The target is a nuclear transport factor 2 family protein from Pseudomonadota: MNESANVEMVQRLYADFGRGDIPPILAALDPKVEWINAGSNIITYAGTRHGSAQAREFFATLDASVEVRTFEPREYIAQGDRVVALGRWTGRVKATGREYASDWAMAWTIRNGRVTAFRSYEDTEAMAAAFTA

The starting design is a 94-residue minibinder: MTLEEIKKKIENSDDWRYVLLDYAEYVIMEKPSDSVEVFEVLLKRIPSLNEKEAERARRFGASVIRVILEKKSDEITEEEKEKLREFLKELESN

A model of the two together, with the target as the first chain:
């Protein structure tokens, strides 16, 4: 898989996410995907998930916890089977009513047209403060 | 998760956020050949859902069928594909 095709795949996944269309995202995951969202336990959707079955739980937990207001992928850097996207999002934590904004980086590993690893890097201090009552 | 557990979740659960993701994972990633049976149960259940949940279930279900037809077609029969196409038309006919 060439680097340009990997970037286009990640761009497509972000477009699917932005419209709330999760099934094509699930189908893109390797069954043994490693899915890591940055943050401590106070950030309800954070943590390490092994396999596509556990990774689907991230999407449910995120939807239950956060109202996403904006989600803006901005830059893409690719090398080999890795894509790093840089961007920014804003949201509101449903339980606390607090709003936050975070610049983010998200690292994707793509092999044979499937996502084998995902890891987010975010402003977890701002996010944890928003989840704190 | 088994086919019977998925069918029971569709029939009986009130938390549709999780039901939708559970059956999607099952029919997309575990056993596409069970998809017709799953969608028969889903379509029977949808009329009992409130308007917001029914709309979500219809849109989500249509997306699942498209993924199966596009990416899992080799794991299902031509008869099953045709039934899924009929279900897709049903889900989108609003």
């Amino acid at each position: 898989m060439n680097e340009s095709a990997n970037v286009e795949m990640v761009q497509r996944l972000y477009a699917d996410f932005g419209r709330g269309d999760i099934p094509p995202i699930l189908a893109a995951l390797d069954p043994k995907v490693e899915w890591i969202n940055a943050g401590s336990n106070i950030i309800t959707y954070a943590g390490t998930r092994h396999g596509s079955a556990q990774a689907r739980e991230f999407f449910a937990t995120l939807d239950a916890s956060v109202e996403v207001r904006t989600f803006e992928p901005r830059e893409y850097i690719a090398q080999g089977d890795r894509v790093v996207a840089l961007g920014r999002w804003t949201g509101r934590v449903k339980a606390t009513g607090r709003e936050y904004a975070s610049d983010w980086a998200m690292a994707w590993t793509i092999r044979n047209g499937r996502v084998t690893a995902f890891r987010s890097y975010e402003d977890t201090e701002a996010m944890a403060a928003a989840f704190t009552a | 998760m088994t086919l019977e557990e998925i069918k029971k979740k569709i029939e009986n659960s009130d938390d549709w956020r999780y039901v939708l993701l559970d059956y999607a994972e099952y029919v997309i990633m575990e056993k596409p050949s069970d998809s017709v049976e799953v969608f028969e149960v889903l379509l029977k259940r949808i009329p009992s859902l409130n308007e917001k949940e029914a709309e979500r279930a219809r849109r989500f279900g249509a997306s699942v069928i498209r993924v199966i037809l596009e990416k899992k077609s080799d794991e299902i029969t031509e008869e099953e594909k045709e039934k899924l196409r009929e279900f897709l038309k049903e889900l989108e006919s609003n």

The site is built mainly from two helical stretches of the target. One carries Ile22, Pro23, Pro24 and Ala27, just after a loop containing Asp21. The other runs from Ser52 to Ala64, with Phe59 and several alanines lying among the charged Arg56 and Asp63. The binder meets this surface with its second and fourth helices. All structures and binding effects described here are computed, and none is measured. Each design is made from the best one so far, called the template, and is compared with it.

D22K, in the binder's second helix, is predicted to impair binding severely. Binder Asp22 forms a salt bridge with target Arg56, whereas the lysine design has no reliable bound pose. Reversing the charge sets one positive side chain against another, and that repulsion is a likely cause. The starting design remains the template.

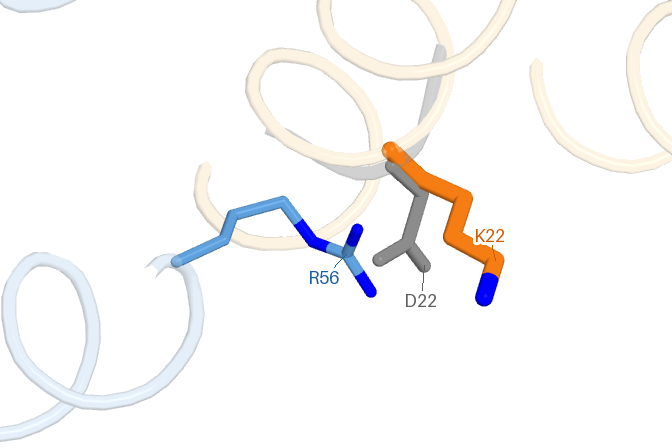
Binder mutation D22K beside target Arg56, with the old side chain in gray, the new one in orange and target residues in blue. Only one of the repeated predictions is pictured each time, with dashes for its possible hydrogen bonds; the text follows the consensus of the predictions, so the two can differ.

Y18E, one turn earlier in the same helix, is predicted to impair binding. Binder Tyr18 rests against target Ala60, but glutamate finds no lasting partner. Nearby, binder Leu21 trades target Phe59 for Arg56, and binder Glu25 stops packing against target Ala53. A carboxylate is probably a poor substitute for a ring over the alanine's methyl group, and the mutation is dropped.

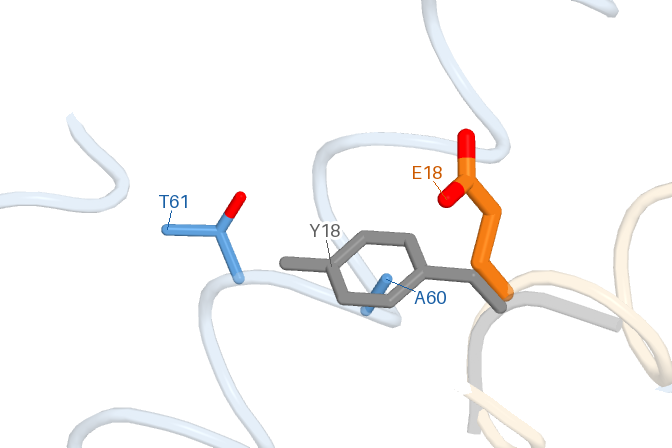
Binder mutation Y18E with target Ala60 and Thr61.

Together, L21V/I28V/S63R are predicted to impair binding greatly. In the template, binder Leu21 touches target Ile22, Phe59 and Ala60, and binder Ile28 lies against target Pro23 and Ala27. On the fourth helix, binder Ser63 hydrogen bonds to target Asp21 beside Pro23. With two side chains shortened and one much enlarged, the complex cannot be modelled with confidence. This design alone cannot show which mutation is responsible, and none is kept.

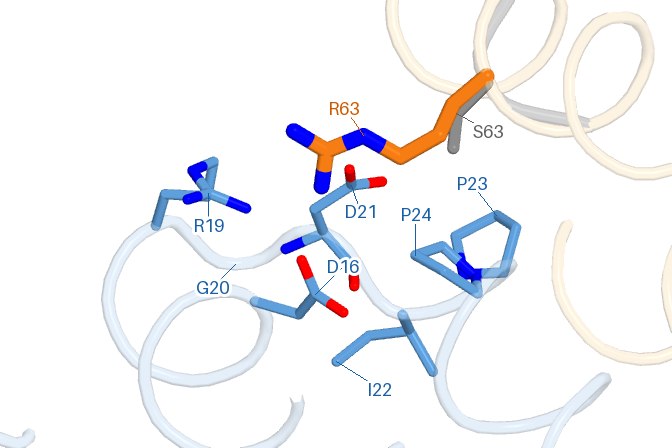
Binder mutation S63R, overlaid on the template's pose, with target Asp16 and Arg19 through Pro24.

V64T, in the fourth helix, is predicted to improve binding. Binder Thr64 sits against target Pro23 just as valine does, which suits their similar branched shapes. Elsewhere, binder Phe60 gains contact with target Ile22, while binder Arg17 loses target Ala60. The new hydroxyl has no evident hydrogen bond to the target, so the benefit may come from a small adjustment in packing. This design becomes the template.

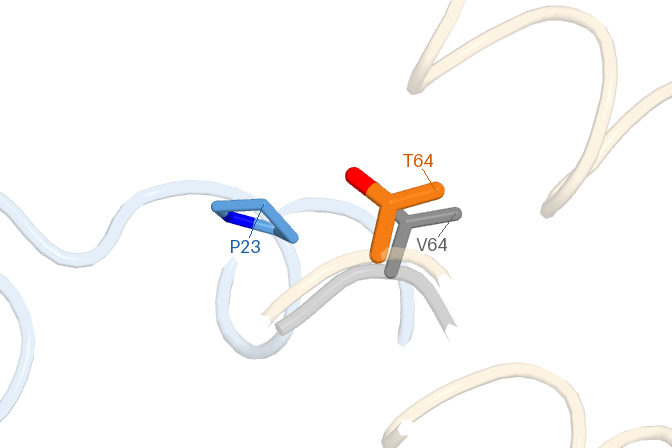
Binder mutation V64T with target Pro23.

With Y18F, predicted binding is essentially unchanged. In the current template, binder Tyr18 covers target Ala60 and Ala64, and phenylalanine retains the Ala60 contact. Set beside the glutamate result, this suggests that the ring matters more than its hydroxyl. The template keeps tyrosine.

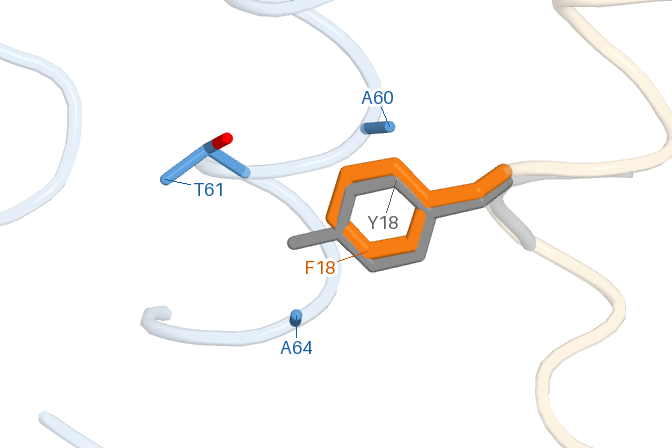
Binder mutation Y18F with target Ala60, Thr61 and Ala64.

M29F, toward the end of the second helix, is predicted to impair binding sharply. Binder Met29 lies against target Pro31, and with phenylalanine no dependable pose emerges. Both residues are hydrophobic, but methionine is slender and flexible, so a rigid ring may simply not fit here. Methionine stays.

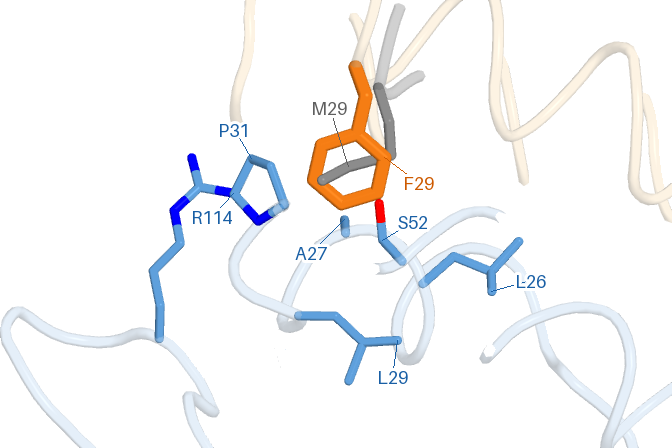
Binder mutation M29F with target Leu26, Ala27, Leu29, Pro31, Ser52 and Arg114.

V67E, in the fourth helix, is also predicted to impair binding heavily. Binder Val67 nestles against target Pro23 and Pro24, while the glutamate design cannot be placed with any certainty. Proline rings offer a nonpolar surface and no backbone NH to satisfy a carboxylate, so burying a charge against them is probably costly. The mutation is set aside.

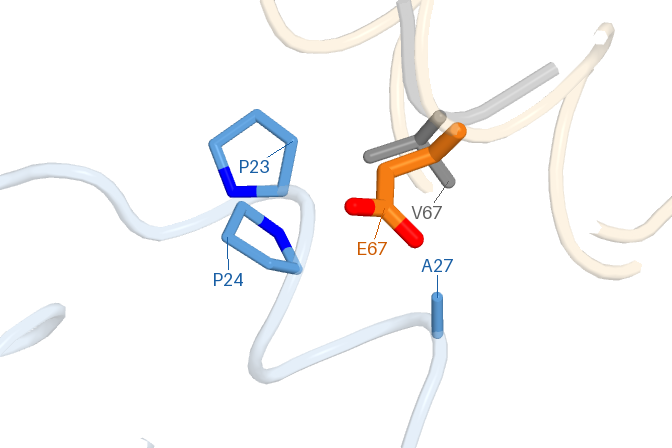
Binder mutation V67E with target Pro23, Pro24 and Ala27.

R56E, on the binder's fourth helix, leaves predicted binding about the same. Binder Arg56 forms a salt bridge with target Asp63, and glutamate makes no persistent contact in its place. This ion pair seems to contribute little, perhaps because water competes for the charges and a flexible side chain can turn away. The template is unchanged.

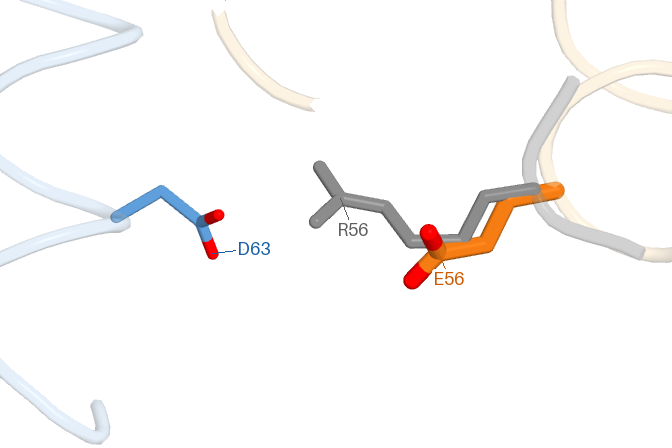
Binder mutation R56E with target Asp63.

L21V on its own is predicted to improve binding substantially. Binder Leu21 reaches target Ile22, Phe59 and Ala60, whereas the shorter valine leans on target Arg56. Binder Glu25 gains a hydrogen bond to the backbone of target Ala53, and binder Met29 picks up target Ser52. A smaller side chain may let the second helix settle more comfortably along the target. The result also suggests that the earlier triple mutant suffered from I28V, S63R or the combination. Val21 joins Thr64 in the template.

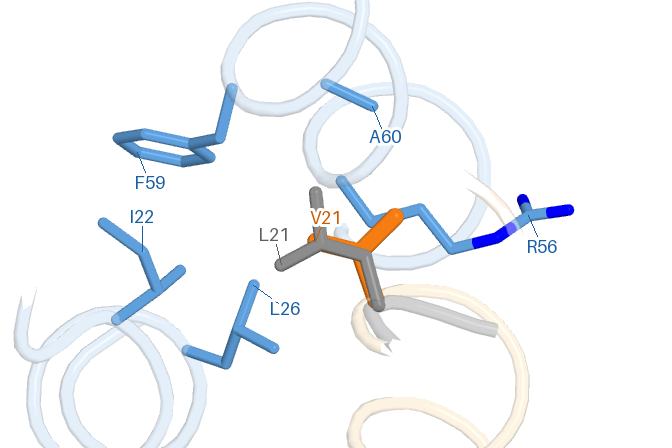
Binder mutation L21V with target Ile22, Leu26, Arg56, Phe59 and Ala60.

The combination M29F/N50S/T64V is predicted to impair binding markedly. Binder Met29 now touches target Ala27, Pro31 and Ser52, binder Asn50 sits in a loop without a regular target partner, and binder Thr64 rests on target Pro23. The mutant yields no trustworthy pose. M29F is damaging alone and T64V undoes an earlier gain, so both are plausible causes, while the effect of N50S is unknown. None is carried forward.

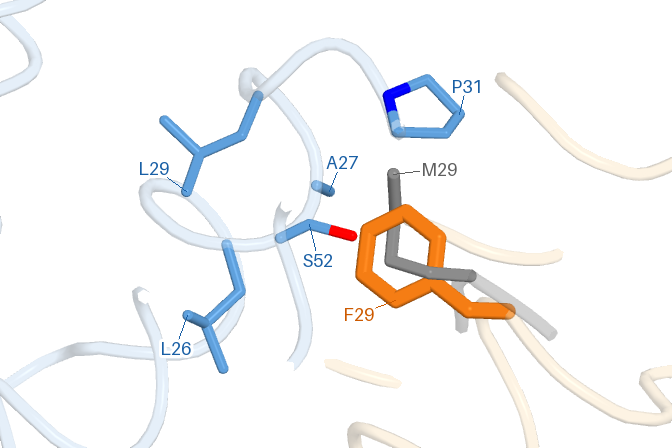
Binder mutation M29F with target Leu26, Ala27, Leu29, Pro31 and Ser52.

Y18F, now tested alongside Val21, again makes little difference to predicted binding. Here binder Tyr18 packs against target Ala60 and hydrogen bonds to Thr61. Phenylalanine cannot make that bond but touches both residues, and binder Val21 gains contact with target Ala60. The added packing may offset the lost bond. The template stays as it is.

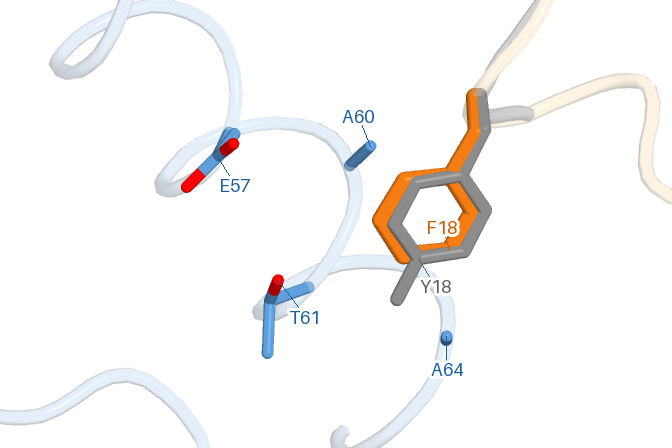
Binder mutation Y18F with target Glu57, Ala60, Thr61 and Ala64.

E30P, in the second helix, is predicted to impair binding strongly. Binder Glu30 only grazes target Ala53, and proline has no sustained contact, so little is lost directly. However, binder Glu25 loses its hydrogen bond to the backbone of target Ala53 and forms a salt bridge with target Arg56. Proline lacks the amide hydrogen that a helix relies on, and it may distort this end of the binding surface. It is not adopted.

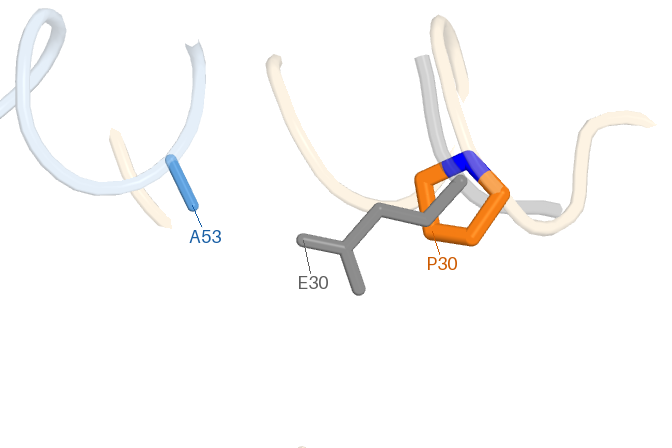
Binder mutation E30P with target Ala53.

R17S/Y18F/E25Y, all in the second helix, are together predicted to improve binding. Binder Ser17 keeps the arginine's packing against target Asp63 and Ala64, adds a hydrogen bond to Asp63 and removes a positive charge near target Lys94. Binder Phe18 lies on target Ala60 and Thr61. Binder Tyr25 preserves the glutamate's hydrogen bonds to target Ser52 and the Ala53 backbone, and its packing along Ser52, Ala53 and Arg56. Meanwhile, binder Val21 gains target Phe59 and Ala60, and binder Met29 lets go of target Pro31 and Ser52.

Since Y18F alone is neutral, relief of repulsion at position 17 or the broader surface at position 25 may explain the gain, but neither is tested separately. All three mutations enter the template.

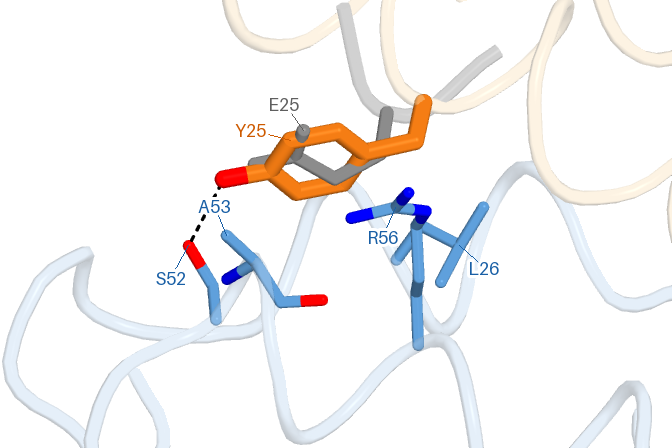
Binder mutation E25Y with target Leu26, Ser52, Ala53 and Arg56.

F18L/Y25G/S63I is predicted to impair binding by a wide margin. Binder Leu18 holds target Ala60 but loses Thr61. Binder Gly25 gives up the tyrosine's hydrogen bonds and only brushes target Leu26 and Arg56. Binder Ile63 packs against target Asp21, Pro23 and Pro24 but cannot hydrogen bond as serine does. Binder Ser17 also loses target Ala64, and binder Val21 loses target Phe59.

New salt bridges, from binder Glu30 to target Arg56 and from binder Arg59 to target Asp21, do not make up the difference. Glycine is a natural suspect, since it leaves a gap and tends to weaken helices, but the three effects cannot be separated. The template is retained.

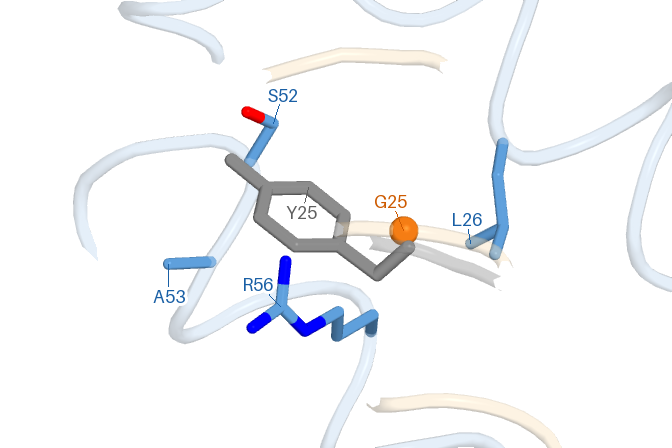
Binder mutation Y25G with target Leu26, Ser52, Ala53 and Arg56.

K71R, in the fourth helix, has no appreciable effect on predicted binding. Binder Lys71 scarcely reaches target Ala27, and arginine makes fuller contact with it. The charge is conserved, and extra contact at the rim of the site appears to add little. Lysine stays.

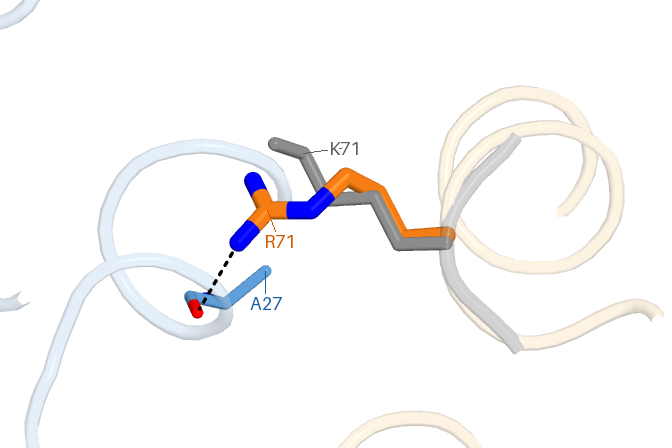
Binder mutation K71R with target Ala27.

D22Y leaves predicted binding roughly level with the template. Binder Asp22 pairs with target Arg56, while tyrosine packs against target Arg56 and Glu57 and hydrogen bonds to Glu57. The salt bridge is evidently replaceable, which suggests that D22K suffers from its positive charge more than from the loss of aspartate. The template keeps Asp22.

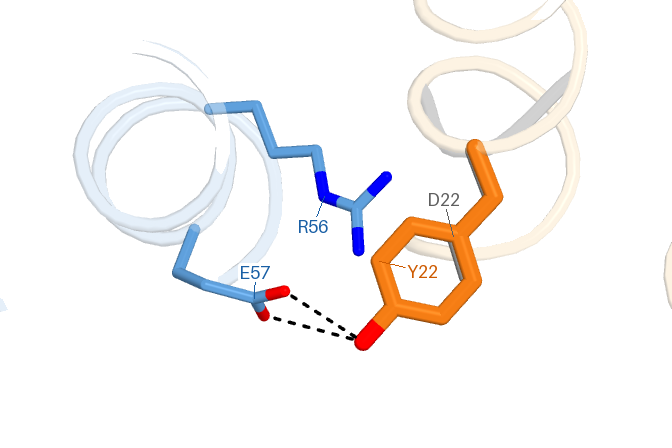
Binder mutation D22Y with target Arg56 and Glu57.

The best design overall carries R17S/Y18F/L21V/E25Y/V64T. Its interface is modelled with confidence, and it is predicted to bind far better than the starting design: MTLEEIKKKIENSDDWSFVLVDYAYYVIMEKPSDSVEVFEVLLKRIPSLNEKEAERARRFGASTIRVILEKKSDEITEEEKEKLREFLKELESN

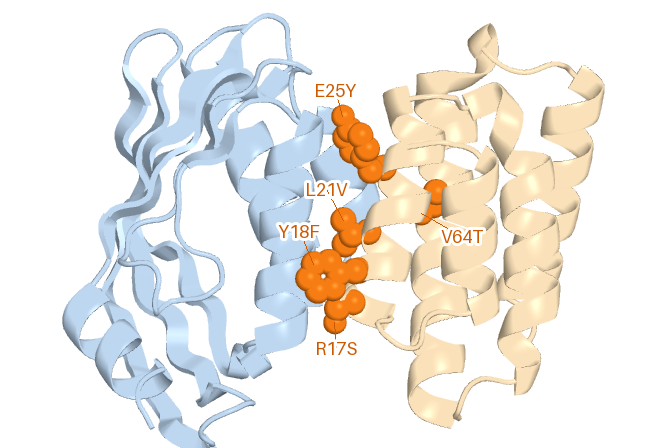
The final complex, with the target in pale blue, the binder in pale orange and side chains that differ from the start as orange spheres.

Against this target, the predictions favor a binder whose second helix fits closely along target Ser52 to Ala64. Binder position 21 prefers compact valine to leucine, facing target Arg56, Phe59 and Ala60. Position 18 suits an aromatic ring over target Ala60, with or without a hydroxyl. Serine at 17 and tyrosine at 25 are favored as part of a set, hydrogen bonding to target Asp63 and Ser52 respectively. Position 22 accepts aspartate or tyrosine beside target Arg56.

Around target Pro23, the predictions favor a largely nonpolar cradle of binder Ile28, Phe60, Thr64 and Val67, with threonine preferred to valine at 64. Binder Ser63 adds a hydrogen bond to target Asp21, although its value is never isolated. Binder positions 56 and 71 tolerate the mutations tried. The predictions disfavor lysine at binder position 22, glutamate at 18 or 67, phenylalanine at 29 and proline at 30, and they give reason for caution with glycine at 25 or a bulky residue at 63.